User: The target is bacterial very short patch repair endonuclease.

Target sequence: MDKITREQRSRNMAAIRSRGNQTTEIAFSKLLRANKITGWRRHSRRVFGVPDFIFQKEKVAIFIDGCFWHGCPRCKTQPKTNAEYWKLKIANNQKRDKEVKKQLIRDGWKVFRFWEHEIKKNPNRVMNKIVF

Starting minibinder: MTRMEKFIKQAQELIAQMEASGDDDAQNEAEIFKEALAYPPSEGEDVEEWLRPYPEDLRDIYRIVKRRDEQ

This is the structural model for those sequences.
């Protein structure tokens, strides 16, 4: 493999990041459109925790959580090598998730959190849980 | 195994678990890890400095391997 510069490695890494982590969010936006649900924005920096979707008028915030790094109990995808280290990293993500939800509720938001697998496998069930 | 071989093995194990999860986030991160492993450092290069543009989890694997190797 030919050597590449540090700057090129950084650009390659950034390009991969920008492509790959939004497939389920795009699927969710298509579900909203198919159900003729409007008034939402993605990734608003004005709202604490930068929810994946918000409805400003209804004060609804929606997070879509990756099953692997947020510790989905159904998916059971915990790494085996260096398990104590990764367990702590997952626990810290879960703690932050809970703190963000608590703060948004204090700010008057209804907060919904969905696992990626829920959106992929049971999209109608997900849509039925959201109270506007 | 050399330190670098231990690091690569442990990184590959995490990649495999991330890919098996079917999770978009984890699969994207596995791609980033694979990119890093495809462009290994030159002989004599500081491995932690070479890892700097990649996710901290890769550097953490290397640091764990290094620490165990030095005990």
């Amino acid at each position: 493999m030919d050597k590449i510069t540090r700057e090129q490695r950084s650009r390659n890494m950034a390009a991969i990041r920008s492509r790959g982590n939004q497939t389920t969010e795009i699927a969710f936006s298509k579900l909203l459109r198919a159900n003729k649900i409007t008034g939402w924005r993605r990734h608003s920096r004005r709202v604490f925790g930068v929810p994946d979707f918000i409805f400003q008028k209804e004060k609804v915030a929606i997070f879509i959580d990756g099953c692997f790094w947020h510790g989905c109990p159904r998916c059971k995808t915990q790494p085996k090598t260096n398990a104590e280290y990764w367990k702590l990293k997952i626990a810290n993500n879960q703690k932050r998730d809970k703190e963000v939800k608590k703060q948004l509720i204090r700010d008057g938001w209804k907060v919904f959190r969905f696992w990626e697998h829920e959106i992929k496998k049971n999209p109608n069930r997900v849509m039925n849980k959201i109270v506007f | 195994m050399t330190r670098m071989e231990k690091f690569i093995k442990q990184a590959q194990e995490l990649i495999a678990q991330m890919e098996a999860s079917g999770d978009d986030d984890a699969q994207n991160e596995a791609e980033i890890f694979k990119e890093a492993l495809a462009y290994p450092p030159s002989e004599g290069e500081d491995v932690e400095e070479w890892l700097r543009p990649y996710p901290e989890d890769l550097r953490d694997i290397y640091r764990i391997v290094k620490r165990r190797d030095e005990q």

Reply: All structures and binding effects here are computed predictions, not measurements.

User: Say what Q10E/N28E does to the interaction.

Reply: Binder Gln10, in helix 1, touches target Thr81 and Asn82; Asn28, in helix 2, meets target Ile16 and Gly20. The predicted interaction loosens. Glu28 hydrogen-bonds to target Thr23, but of the old contacts only Asn82 remains, which may explain the decline.

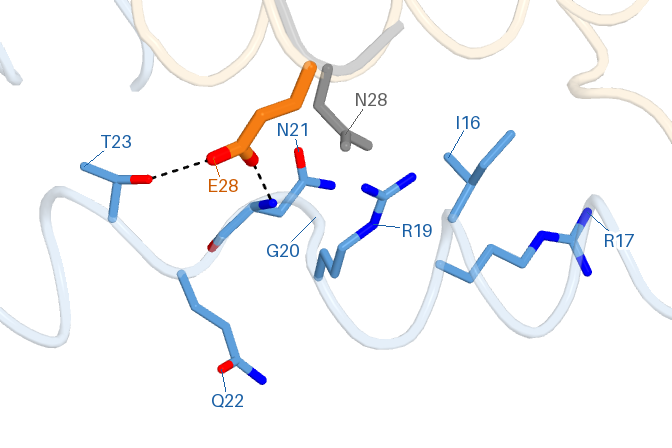
N28E near target Ile16, Gly20 and Thr23, with the old side chain gray, the new orange and the target blue. The close-ups each come from a single predicted structure, whose polar contacts are dashed; the text follows the consensus of the predictions, so the two can differ.

User: Is D25E likely to strengthen binding?

Reply: Binder Asp25, in helix 2, grazes target Asn21 and Glu116. The substitution is predicted to be neutral. Glu25 reaches target Gly66 and bonds through its backbone to Glu116, apparently without net benefit.

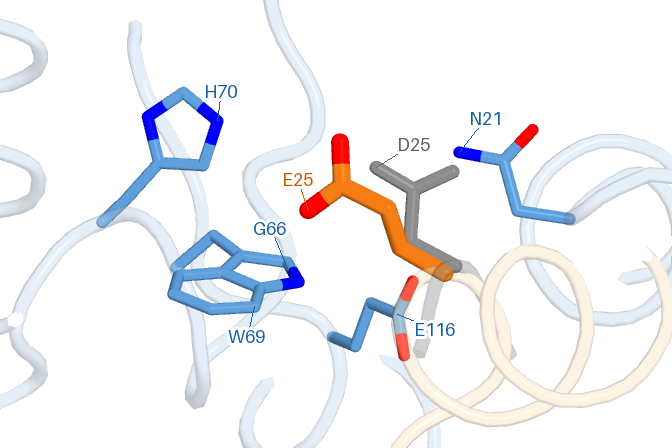
D25E near target Asn21, Gly66 and Glu116.

User: Is L14I worse at binding than the parent sequence?

Reply: Binder Leu14, in helix 1, rests against target Phe68, Pro79 and Trp86. The variant is predicted to be better, and becomes the parent sequence. Ile14 retains only Trp86, so its contacts don't explain the gain.

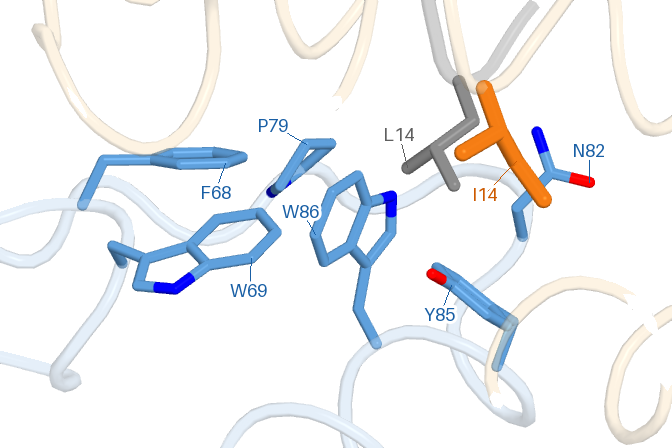
L14I near target Phe68, Pro79 and Trp86.

User: For E29Q/D57A, which way does binding move?

Reply: Binder Glu29, in helix 2, touches target Trp69; Asp57, in helix 4, meets target Tyr85 and salt-bridges to Lys89. Predicted binding stays level. Gln29 keeps its contact, while Ala57 meets target Trp69 and Trp86. Binder Glu56 takes over the salt bridge, perhaps compensating.

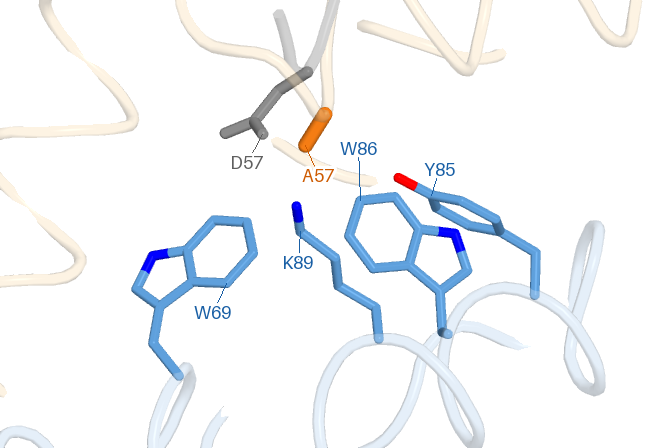
D57A near target Trp69, Trp86 and Lys89.

User: How would you describe the impact of E35F/P53S?

Reply: Binder Glu35, in helix 2, contacts target Asn12 and Ile16; Pro53, in helix 3, skims the target. The predicted impact is positive, and both carry forward. Phe35 spreads across target Ile4, Arg9, Asn12, Met13 and Ile16, and Ser53 leans on Arg9. Broader packing may help, though neither substitution is isolated.

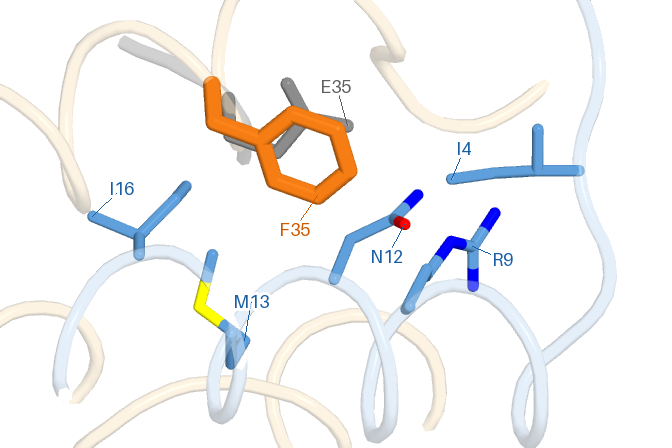
E35F near target Ile4, Arg9 and Ile16.

User: M18W/I32F/R68N: keep or toss?

Reply: Binder Met18, in helix 1, touches target Trp69 and Trp86; Ile32, in helix 2, target Met13, Ile16 and Arg17; Arg68, in helix 4, target Glu84. Either would do: predicted binding is similar, so the parent sequence stays. The pose shifts, Trp18 meets target Phe68, Pro79 and Trp86, and Phe32 keeps the same partners. New packing may offset Arg68's lost salt bridge.

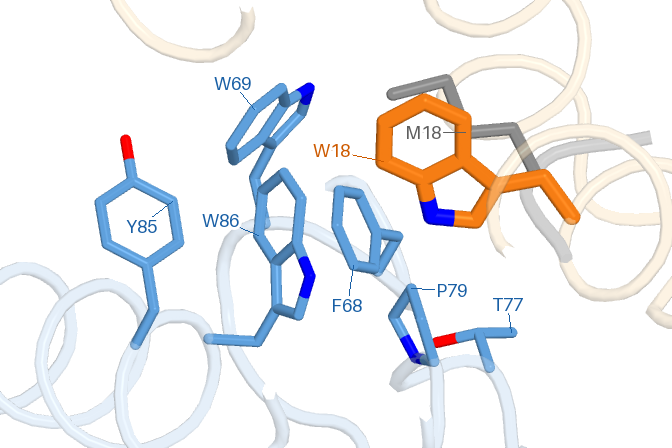
M18W near target Phe68, Pro79 and Trp86.

User: What does D23W/E49Y/P55E do to the interaction?

Reply: Binder loop residue Asp23 hydrogen-bonds to the target backbone from Cys67 to Trp69. Glu49, in helix 3, pairs with target Arg6, and loop residue Pro55 brushes target Met13 and Arg17. The modelled interaction loosens drastically, leaving no reliable placement. Losing both acids' polar contacts is a plausible cause.

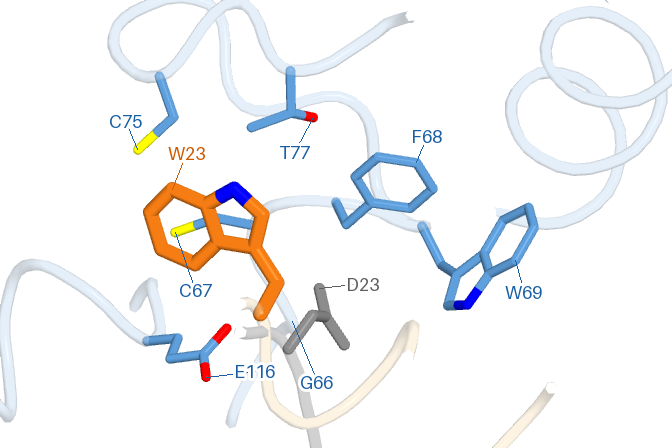
D23W near target Cys67, Phe68 and Trp69.

User: Is I14E/M18S/R52Y likely to strengthen binding?

Reply: Binder Ile14 and Met18 together cover target Trp69, Asn82, Tyr85 and Trp86; Arg52, in helix 3, has no lasting partner. Predicted binding is far weaker, with no dependable pose. Polar replacements at 14 and 18 probably suit this aromatic patch poorly.

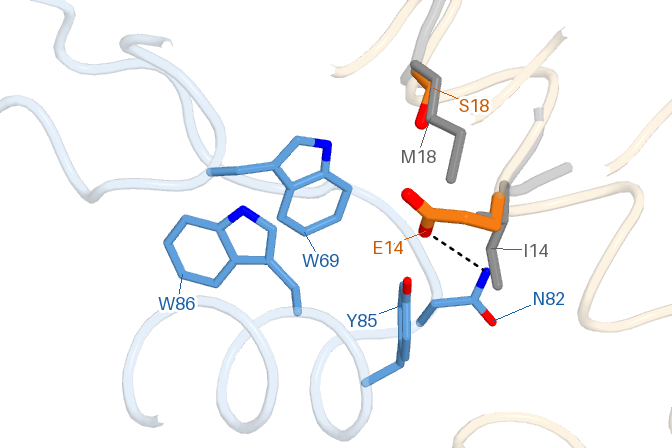
I14E/M18S near target Trp69, Tyr85 and Trp86.

User: Is Q17M/D24E worse than the parent sequence?

Reply: Binder Gln17, in helix 1, hydrogen-bonds to target Thr81, Asn82 and Trp86; Asp24, in helix 2, to target Thr23 and Thr24. Yes, predicted binding is much worse. Met17 still packs but cannot replace the amide's bonds, and Glu24 loses target Thr24. Either loss could matter.

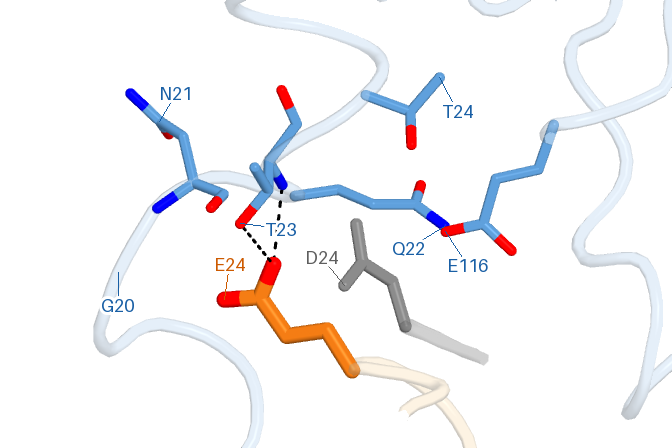
D24E near target Thr23 and Thr24.

User: For Q27R/R52E, indicate the direction of any change.

Reply: Binder Gln27, in helix 2, touches target Asn21, while binder Arg52 is unengaged. No change is predicted. Arg27 loses that contact and Glu52 salt-bridges to target Arg6, possibly an even trade.

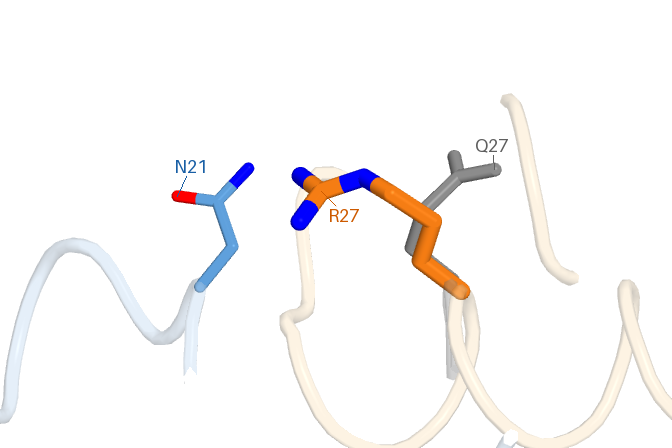
Q27R near target Asn21.

User: What is the impact of D23I?

Reply: Binder Asp23 holds the target backbone at Cys67, Phe68 and Trp69. The predicted impact is strongly negative. Ile23 merely rests against Phe68, suggesting that hydrophobic contact cannot replace the carboxylate's hydrogen bonds.

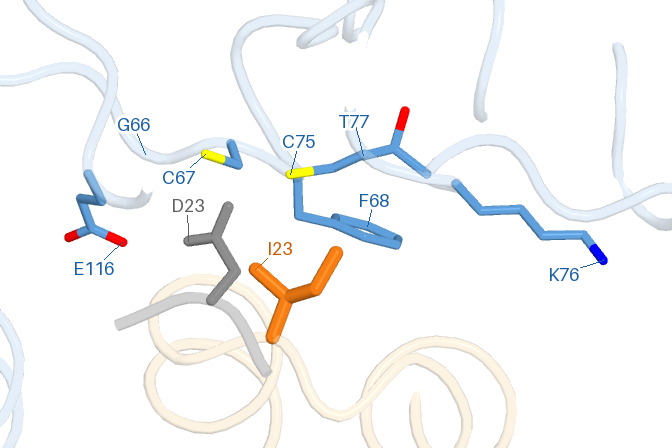
D23I near target Cys67 and Phe68.

User: D24N/E29M/D57P: keep or toss?

Reply: Binder Asp24 bonds to target Thr23 and Thr24, while Glu29 and Asp57 pair with target Arg17 and Lys89. Toss; predicted binding falls sharply. Asn24 still bonds to Thr24, and Met29 and Pro57 touch target Trp69, but both salt bridges disappear. Lost charge may contribute, as may proline straining helix 4.

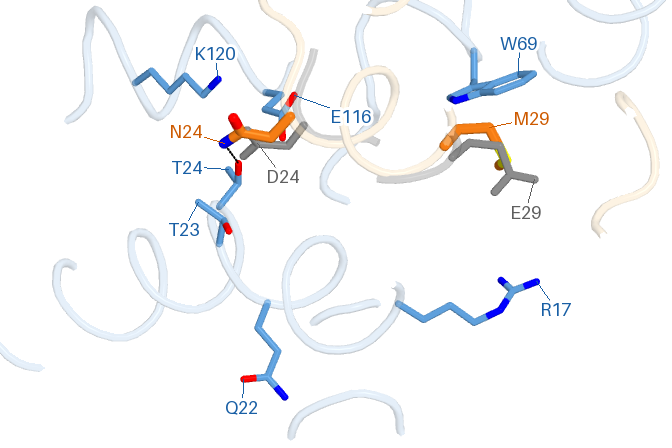
D24N/E29M near target Arg17, Thr24 and Trp69.

User: Say what D25E/I61L does to the interaction.

Reply: Binder Asp25 now contacts target Gly66, Trp69 and His70; Ile61, in helix 4, touches target Tyr85. The predicted interaction tightens, and both carry forward. Glu25 adds target Asn21, while Leu61 stays on Tyr85. D25E alone was neutral at an earlier step, so leucine's fit or the changed background may matter.

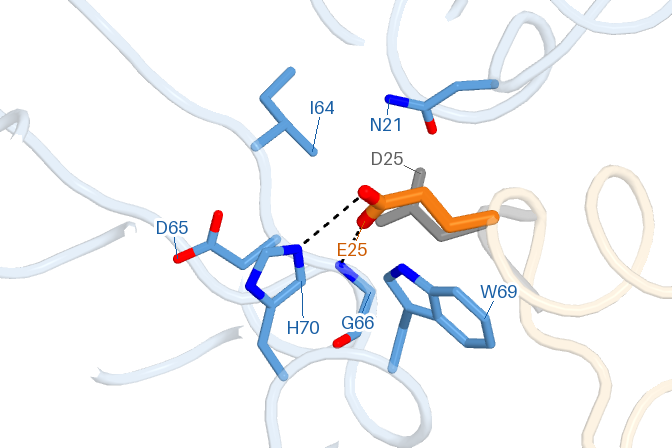
D25E near target Asn21, Trp69 and His70.

User: Is E13K/M18R likely to strengthen binding?

Reply: In binder helix 1, Glu13 hydrogen-bonds to target Asn82, and Met18 lies against target Trp69 and Trp86. Binding is expected to weaken greatly, and no trustworthy pose emerges. The aromatic patch may disfavor a charge at 18, though Lys13 could contribute.

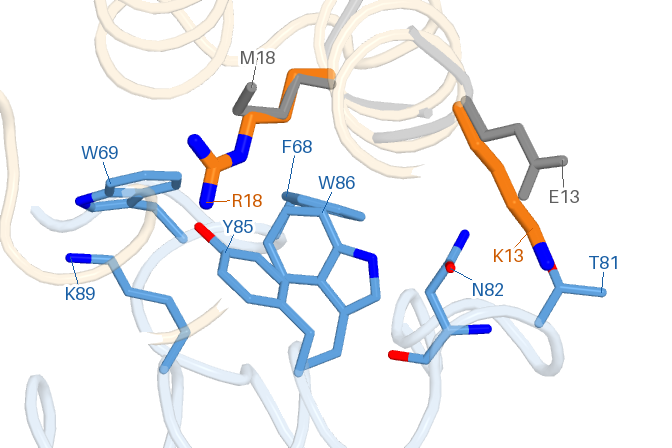
E13K/M18R laid onto the parent sequence's pose, near target Trp69, Asn82 and Trp86.

User: Is E25H/D57F worse than the parent sequence?

Reply: Binder Glu25 hydrogen-bonds to target Gly66 and His70, and Asp57 pairs with target Lys89. Yes, it is predicted to be worse. Both new rings contact target Trp69, which apparently fails to repay those lost hydrogen bonds and salt bridge.

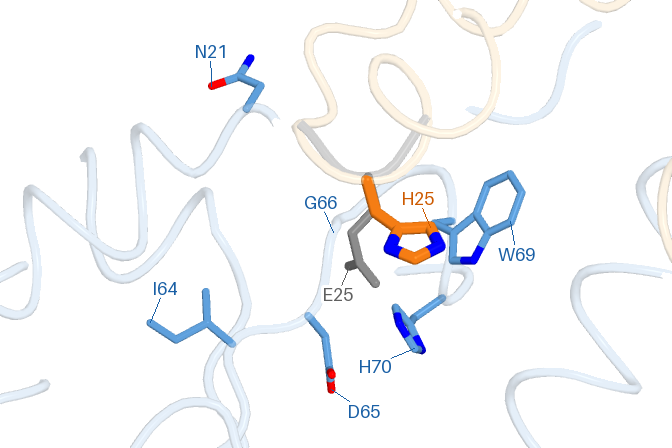
E25H near target Gly66, Trp69 and His70.

User: In which direction does A26Y/I32Y move binding?

Reply: In binder helix 2, Ala26 sits against target Phe68 and Trp69, and Ile32 against target Met13, Ile16 and Arg17. Predicted binding moves steeply downward. Tyr26 adds target Trp86 and a bond to Phe68's backbone, while Tyr32 keeps the same partners. The contacts don't explain the drop; crowding is one possibility.

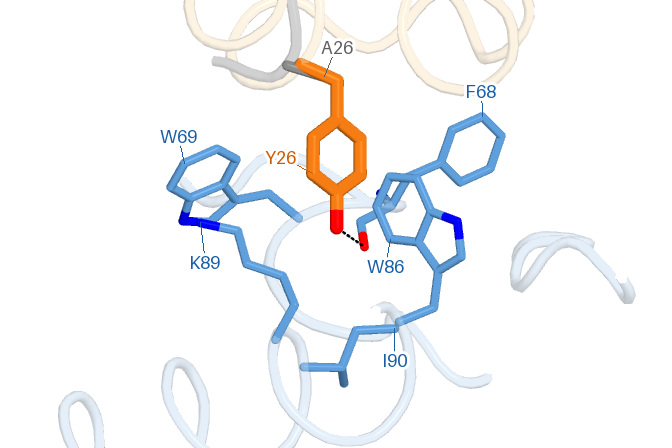
A26Y near target Phe68, Trp69 and Trp86.

User: How would you describe the impact of S21M/F35E/Y39H?

Reply: Binder Ser21, in helix 1, touches target Phe68; Phe35, target Ile4, Arg9, Asn12 and Ile16; loop residue Tyr39, target Asp2 and Ile4. The predicted impact is positive, and all three carry forward. Met21 adds target Trp86, the restored Glu35 salt-bridges to target Arg9, and His39 rests on that arginine. Nonpolar packing and charge pairing may both contribute.

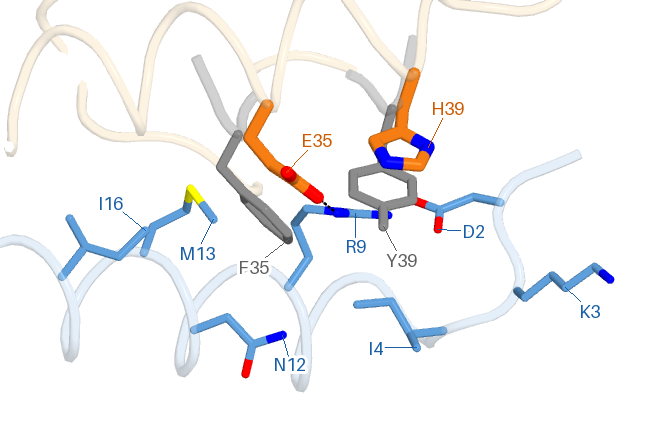
F35E/Y39H near target Ile4, Arg9 and Met13.

User: Which design is best overall?

Reply: L14I/S21M/D25E/Y39H/P53S/I61L has a confidently modelled interface and is predicted to bind far better than the start.

Final sequence: MTRMEKFIKQAQEIIAQMEAMGDDEAQNEAEIFKEALAHPPSEGEDVEEWLRSYPEDLRDLYRIVKRRDEQ

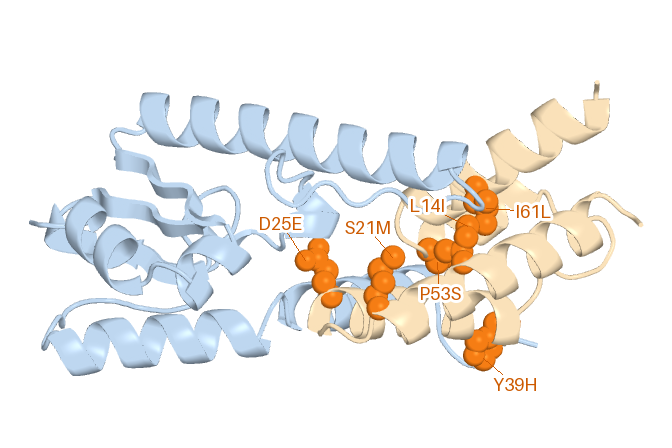
The final complex, with the target pale blue, the binder pale orange and side chains differing from the start as orange spheres.

User: What does this target want from a binder?

Reply: The predictions favor nonpolar side chains at binder positions 14, 18, 21 and 61, covering target Phe68, Trp69, Tyr85 and Trp86. Around these they favor hydrogen-bonding binder residues: most clearly Asp23, and probably Gln17, Asp24 and Glu25. Binder Ile32 covers target Met13 and Ile16, while acids at binder positions 29, 35, 49 and 57 complement target Arg6, Arg9, Arg17 and Lys89, although not every salt bridge appears essential.

They disfavor a hydrophobic replacement for binder Asp23. Combined substitutions also suggest avoiding charges at 14 and 18, a bulky ring at 26, and removing the acids at 24, 29 and 57 together.